# Designing a minibinder for deoxycytidine triphosphate deaminase

Deoxycytidine triphosphate deaminase, the target: MSVLSDKTIARLCNGDLPMIEPFFAESIKHAEDGHRIASYGVSSYGYDLRAAGEFKLFKGVPEGQAVDYKNITEDMFETVVGDKIIIPPHGFILTRSVEYVRIPRNVLALCIGKSTIARVGINCLCTPIEPEWEGHITFEFHNTLDQPNTFYANEGVLQLVFIEGDEPCITSYADRGGKYQGQGANIVLPKV

Starting minibinder: MSRRGRRRFRDDDEMERYLRRRLRRFARRFRRGGYRNPREALEDFYYEVFGRYRLDDRDLQIMALKFKDYFPRFFSYEELLDFFRRRAR

A model of the two together, with the target as the first chain:
Amino acid sequence: MSVLSDKTIARLCNGDLPMIEPFFAESIKHAEDGHRIASYGVSSYGYDLRAAGEFKLFKGVPEGQAVDYKNITEDMFETVVGDKIIIPPHGFILTRSVEYVRIPRNVLALCIGKSTIARVGINCLCTPIEPEWEGHITFEFHNTLDQPNTFYANEGVLQLVFIEGDEPCITSYADRGGKYQGQGANIVLPKV
Amino acid sequence: MSRRGRRRFRDDDEMERYLRRRLRRFARRFRRGGYRNPREALEDFYYEVFGRYRLDDRDLQIMALKFKDYFPRFFSYEELLDFFRRRAR
């Protein structure tokens, strides 16, 4: 059982069904105009994913009602499209990875928040990505501050770490026909 | 040639799959030196999609987002969207 290195990650992204696409075989630390960004791309033992430039900002439900994950609708969110979003105090956003991922049957992927994002008081909510899952990853971020917080698209906001299993699993995510399999570029709301 | 030959994407999933395949090819060609600059890749991308599909403003937004996914270092989202809107009228 081992954590996949930059060499193995790059090998798995070479070919017609890459584990990560688009794939950057190096750590990208600068934007087009030369200013520094939170890095994305391959690292020594992981891959830093970018947030896409579309965000769903939670706006709430009518006064006197509670949020219910069994009854989530698009009108509870404001869609923001662009190179950044200002997350209001204590605000919650959904976004999706730029990258489409395809997790091999013998691999479990862990989502880890990046230090730069955490240091400004933005929580990253992380769940594992199971063998043979594929799609754009849904990201969930919470601004813990009582101040507005800037969140940029196309910068590294979350890191994947890949763990090779001890042996092939009997039942993968694809075998179960999981409800989030094959997520496209739209931000997917909770399903029951 | 015929305006009647273009259709809309059936849904966002069809569009996403189509754009991902096309942009992978354009990005590969760009890395191999097949374009003199990123604007040539952008023009090639736009006219390939526009030549096949009828596009509304949401489609143009998606195209801007997806192009930036594959060519993150050359244009802002606003520059891409303005480029597409001006050509789509």
């Amino acid at each position: 059982m081992s954590v996949l290195s930059d060499k193995t990650i790059a090998r798995l992204c070479n070919g017609d069904l890459p584990m990560i696409e688009p794939f950057f075989a190096e750590s990208i630390k600068h934007a087009e105009d030369g200013h520094r960004i939170a890095s994305y791309g391959v690292s020594s033992y992981g891959y830093d994913l970018r947030a896409a430039g579309e965000f769903k900002l939670f706006k709430g439900v009518p006064e006197g009602q509670a949020v219910d994950y069994k009854n989530i609708t698009e009108d509870m969110f404001e869609t923001v499209v662009g190179d950044k979003i200002i997350i209001p105090p204590h605000g919650f956003i959904l976004t999706r990875s730029v990258e489409y991922v395809r997790i091999p049957r013998n691999v479990l992927a862990l989502c880890i928040g990046k230090s730069t994002i955490a240091r400004v008081g933005i929580n990253c909510l992380c769940t594992p990505i199971e063998p043979e899952w594929e799609g754009h990853i849904t990201f969930e971020f919470h601004n813990t501050l009582d101040q507005p917080n800037t969140f940029y698209a196309n910068e590294g906001v979350l890191q994947l770490v890949f763990i090779e299993g001890d042996e092939p699993c009997i039942t993968s995510y694809a075998d179960r026909g999981g409800k989030y399999q094959g997520q496209g570029a739209n931000i997917v709301l909770p399903k029951v | 040639m015929s305006r009647r030959g273009r259709r809309r994407f059936r849904d966002d999933d069809e569009m996403e799959r189509y754009l991902r395949r096309r942009l992978r090819r354009f990005a590969r060609r760009f890395r191999r030196g097949g374009y003199r600059n990123p604007r040539e890749a952008l023009e090639d991308f736009y006219y390939e999609v526009f030549g096949r599909y009828r596009l509304d403003d949401r489609d143009l937004q998606i195209m801007a987002l997806k192009f930036k996914d594959y060519f993150p270092r050359f244009f802002s989202y606003e520059e891409l969207l303005d480029f597409f809107r001006r050509r789509a009228r």

Every structure and binding change here is computed by a model, not measured.

## Helix 3 and the contacts around it

Does the R58K mutant outperform the starting design, our first reference? No, it is predicted to underperform. Arg58, on the binder's helix 3, forms a salt bridge with the target's Glu54, whereas lysine finds no steady partner. The charge is unchanged, so arginine's longer reach and broad guanidinium group probably matter.

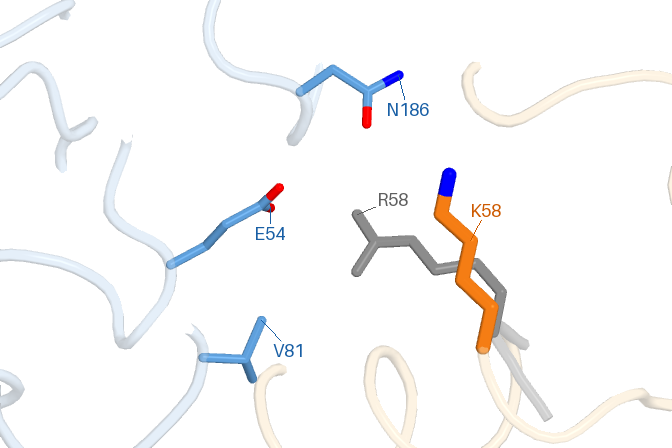
R58K near the target's Glu54, Val81 and Asn186, with the old side chain in gray, the new one in orange and target residues in blue. Only one of the repeated predictions is pictured each time, with dashes for its possible hydrogen bonds; only those that persist from model to model count as bonds in the text.

Does R24Q+K66I+R73Y improve binding, or is it a liability? It is a large liability in the model. In the reference, binder Arg24 pairs with target Glu21, binder Lys66 sits near the like-charged target Arg96, and binder Arg73 rests against target Glu32. The mutant cannot be placed reliably on the target, so its contacts are unknown and no single mutation can be blamed.

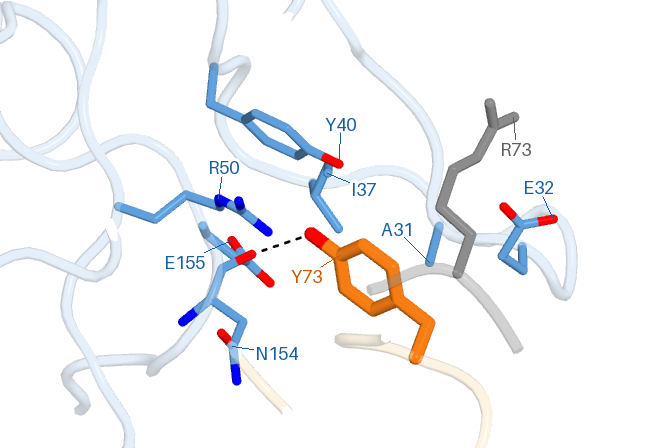
R73Y among the target's Ala31, Glu32, Tyr40 and Arg50.

What is the verdict on E16Q+R58N? It is predicted to be detrimental. On the binder's helix 1, Gln16 still touches target Ala185 but lacks the glutamate's hydrogen bond to target His136. Binder Asn58, short and neutral, gives up the bridge to target Glu54. That loss echoes R58K, though either mutation could contribute.

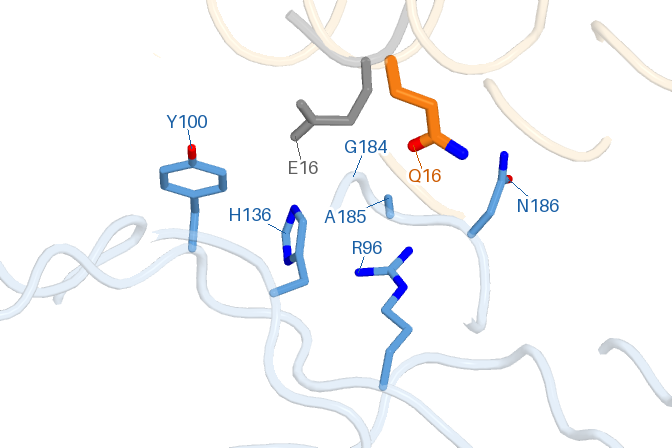
E16Q beside the target's His136, Ala185 and Asn186.

Should we expect S76E to leave binding intact, or change it? Expect it to stay about the same. Ser76, in a binder loop, only grazes the target's Glu32 and Asp83. Glutamate puts a negative charge near Asp83, but any repulsion appears mild, perhaps because a peripheral side chain can turn toward water. The starting design remains the reference.

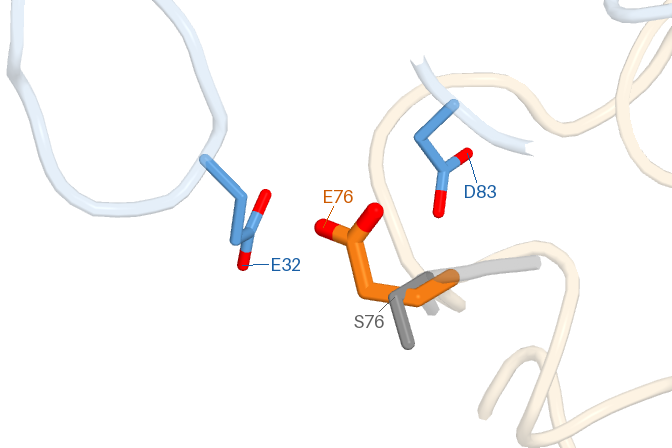
S76E near the target's Glu32 and Asp83.

## Side chains along helices 1 and 3

How does binding shift, if at all, with D12E+D57E? The prediction shifts upward, and this mutant becomes the reference. Binder Glu12 still lies against target Asn186 but loses the hydrogen bond that aspartate makes there. Binder position 57 has no steady target contact with either residue, and the bridge from binder Arg20 to target Glu21 disappears. The contacts do not explain the gain. Glutamate generally favors helices more than aspartate does, which might help at either position.

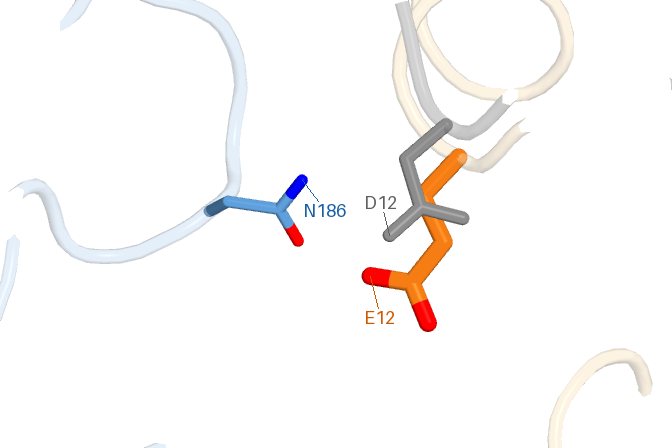
D12E next to the target's Asn186.

True or false: D69Q makes the design a weaker binder? True, according to the model. Asp69, on the binder's helix 3, has a salt bridge with target Arg96, a backbone hydrogen bond to target Arg50 and packing against target Val98. Glutamine keeps the last two but cannot supply the charge. Binder Glu16 takes over the pairing with Arg96, apparently without making up the loss, which suggests that the acid is best placed at 69.

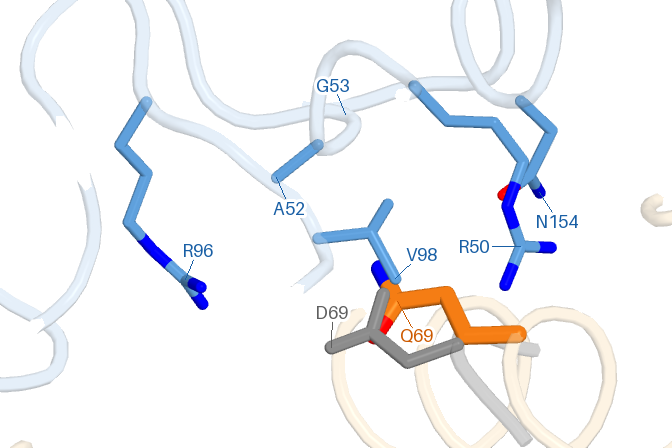
D69Q among the target's Arg50, Arg96 and Val98.

Does the D59S mutant outperform the reference? No, they are predicted to perform alike. Neither aspartate nor serine at this spot on the binder's helix 3 holds a steady contact with the target, so there is little to gain or lose. The reference stays.

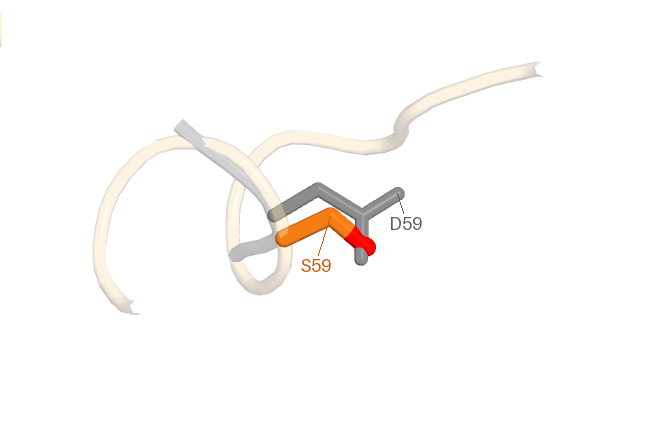
D59S, with no target residue close enough to be drawn.

Does R24F+L65M+Y70F improve binding, or is it a liability? Neither; it is computed to be neutral and is not kept. Binder Phe24 trades the salt bridge with target Glu21 for packing against that residue and target Pro18. Binder Met65 loses leucine's hold on target Gly53 and Val81. Binder Phe70 stays against target Pro22 but has no hydroxyl to bond with Glu21. Meanwhile, binder Arg20 bridges to Glu21 again and binder Arg28 pairs with target Asp16, so gains may offset losses.

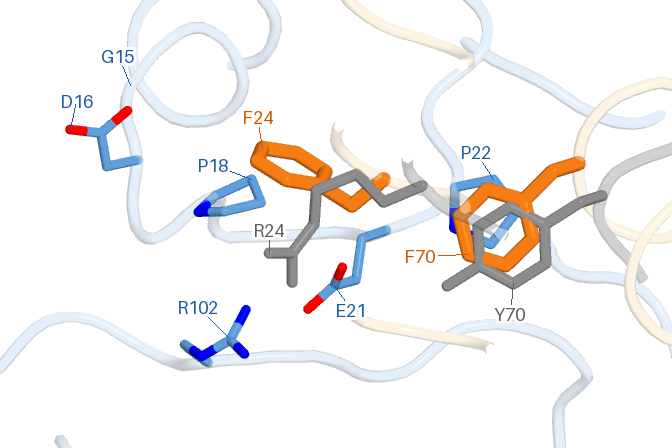
R24F+Y70F near the target's Asp16, Pro18, Glu21 and Pro22.

## Facing the target's Arg96 and Glu54

What is the verdict on E16L+D69E+F74Y? It is predicted to be beneficial, and this mutant becomes the reference. Binder Leu16 gives up the hydrogen bond to target His136 but keeps a nonpolar contact with target Ala185. Binder Glu69 retains aspartate's contacts with target Arg50, Arg96 and Val98, and binder Tyr74 lies against target Glu32 as phenylalanine does. Binder Lys68 also gains a bridge to target Asp83. This mutant alone cannot show which mutation helps.

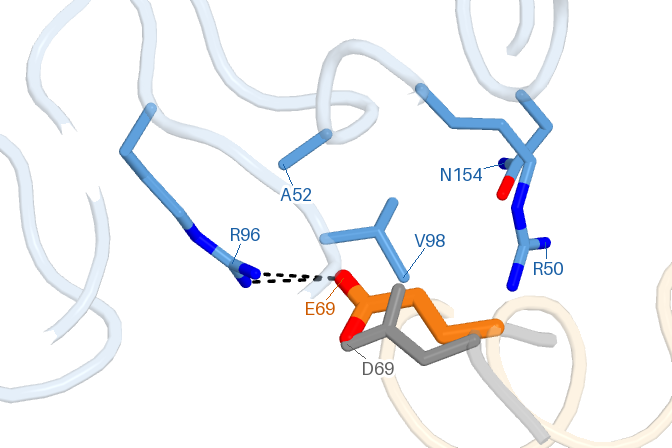
D69E facing the target's Arg50, Arg96 and Val98.

Should we expect N37G+D59S+E69D to leave binding intact, or change it? Expect a change for the worse. Binder positions 37 and 59 have no steady target contact before or after, and Asp69 keeps the same partners as Glu69. Since D59S alone is neutral in an earlier reference, suspicion falls on the shorter acid or on the flexibility that glycine adds to a loop.

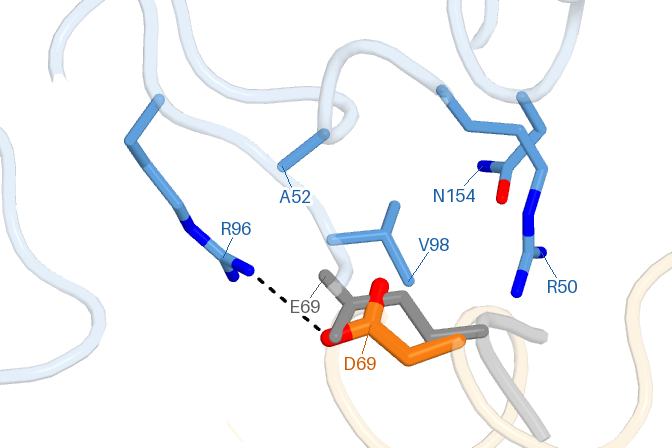
E69D near the target's Arg50, Arg96 and Val98.

How does binding shift, if at all, with R58K+E69Q+E78K? The prediction shifts sharply downward. Binder Lys58 leaves target Glu54 and merely brushes target Thr79 and Val81, while binder Gln69 loses the bridge to target Arg96. On helix 4, binder Lys78 loses glutamate's faint contact with target Asp83. Lysine at 58 and glutamine at 69 are each unfavorable alone in earlier references, so their costs plausibly add up.

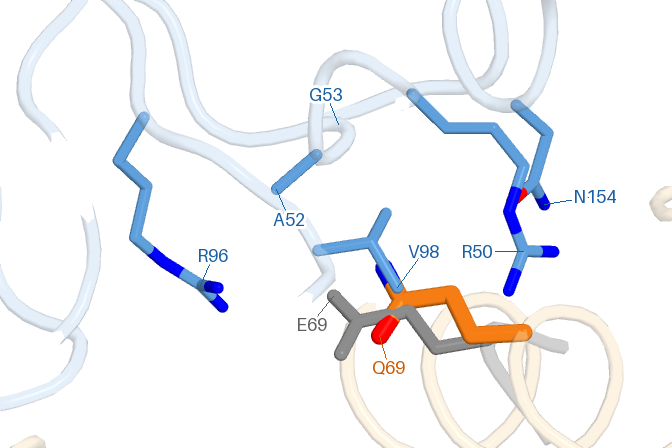
E69Q beside the target's Arg50, Arg96 and Val98.

True or false: L16G+L65I+R73L makes the design a weaker binder? False; predicted binding barely shifts, and the reference stays. Binder Gly16 has no side chain to lay against target Ala185, and binder Leu73 only skims target Glu32 and its neighbors, where arginine packs. Binder Ile65 preserves leucine's contact with target Gly53 and Val81, as suits a similar hydrophobic residue. Leu16 and Arg73 seem dispensable here, although a new bridge from binder Lys68 to Glu32 may compensate.

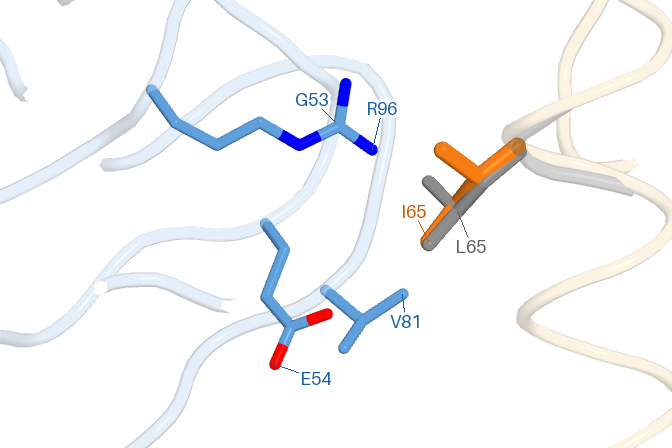
L65I near the target's Gly53, Glu54, Val81 and Arg96.

Does the L16R+R58H+K68D mutant outperform the reference? No, it is predicted to underperform by a wide margin. Binder Arg16 adds a bridge to target Glu54 and hydrogen bonds to target Asn186 and the Ala185 backbone, but brings positive charge near target Arg96. Binder His58 loses Glu54. Binder Asp68 hydrogen-bonds to target Asn154, but its reversed charge ends lysine's bridge to target Asp83. The new bonds apparently cannot repay these disruptions, whose separate costs are unknown.

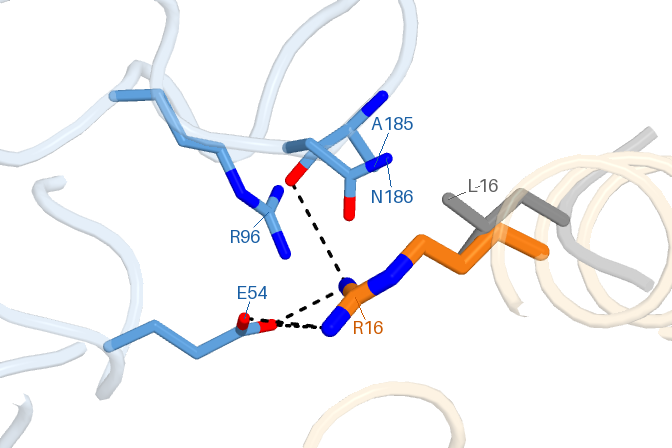
L16R among the target's Glu54, Arg96, Ala185 and Asn186.

Does E69D alone improve binding, or is it a liability? It is a predicted liability. Both acids at binder position 69 contact target Arg50, Arg96 and Val98, yet with aspartate, binder Lys68 loses target Asp83 and binder Arg20 slips off target Glu21. Glutamate's extra methylene may let it reach Arg96 while the helices sit more comfortably. This isolates a preference for glutamate and suggests that D69E contributes to the earlier gain.

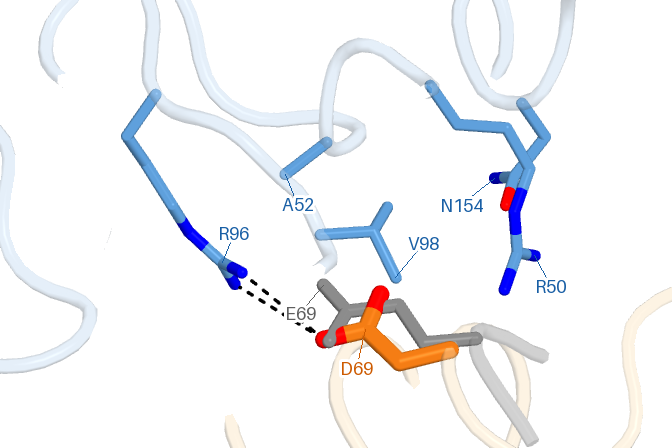
E69D with the target's Arg50, Arg96 and Val98.

## The target's Pro22 loop and neighboring strands

What is the verdict on A27L? It is predicted to be beneficial, and this mutant becomes the reference. Ala27, on the binder's helix 1, has no steady target contact, and leucine only just reaches target Pro22. Hydrogen bonds also appear from binder Arg31 to the backbone of target Phe23 and from binder Asp13 to target Asn186. With so light a direct contact, the larger side chain may act by settling helix 1 against the target.

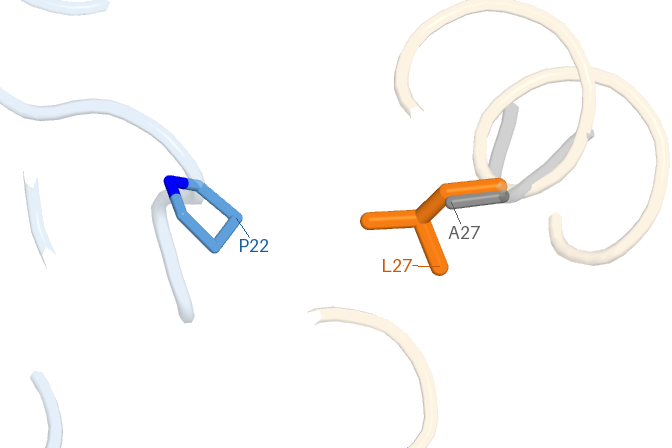
A27L next to the target's Pro22.

Should we expect E69D to leave binding intact, or change it, now that the binder carries Leu27? Expect a change for the worse. Binder Asp69 again keeps the contacts with target Arg50, Arg96 and Val98, and binder Tyr70 even regains a hydrogen bond to target Glu21. The contacts do not explain the drop, but the preference for the longer acid holds in both backgrounds.

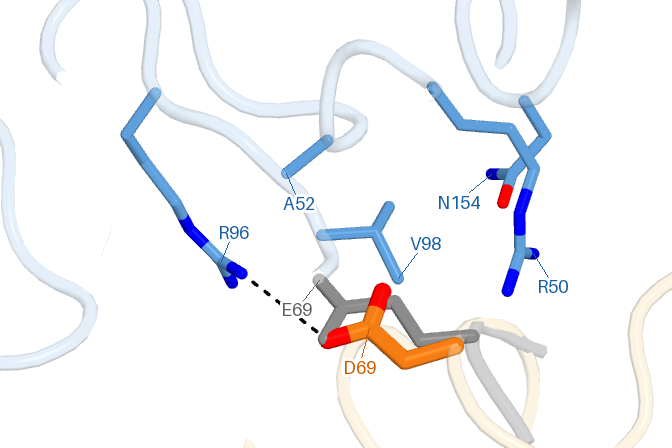
E69D in the Leu27 binder, near the target's Arg50, Arg96 and Val98.

## What this target wants from a binder

The best design overall carries D12E+E16L+A27L+D57E+D69E+F74Y. It is predicted to bind far better than the start, and its interface is modelled with confidence.

Final minibinder: MSRRGRRRFRDEDEMLRYLRRRLRRFLRRFRRGGYRNPREALEDFYYEVFGRYRLDERDLQIMALKFKEYFPRYFSYEELLDFFRRRAR

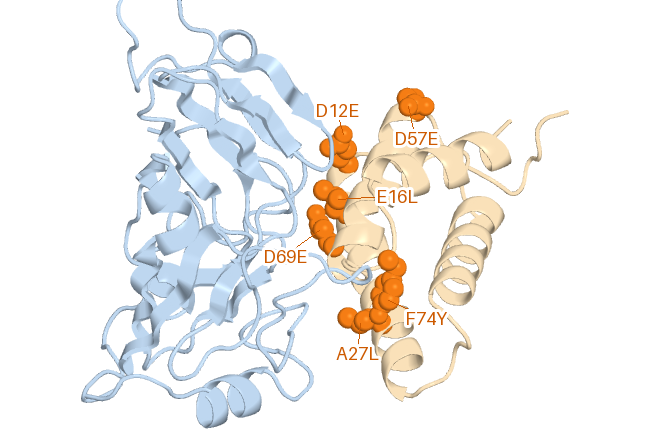
The final complex, with the target in pale blue, the binder in pale orange and side chains that differ from the start as orange spheres.

The predictions favor two charged anchors on the binder's helix 3: arginine at 58 for target Glu54, and glutamate at 69 for target Arg96. They also favor leucine over alanine at binder position 27, near target Pro22.

Other preferences are less certain. Binder Lys68 suits the target's acidic Asp83 and Glu32, and leucine or isoleucine at binder position 65 covers target Gly53 and Val81. The binder's Tyr70, Tyr74 and Tyr77 lay their rings against target Pro22, Glu32 and Val81, respectively, while binder Pro72 nestles among target Phe24, Tyr40 and Arg50. Binder Glu12, Leu16, Glu57 and Tyr74 arrive only in combinations, so their individual worth is unknown. Binder positions 59 and 76 tolerate the substitutions tried.

The predictions argue against replacing binder Arg58, even with lysine, and against shortening or neutralizing binder Glu69. Reversing the charge at binder position 68 is also suspect, though untested alone. Extra polar contacts elsewhere are not expected to make up for a lost anchor.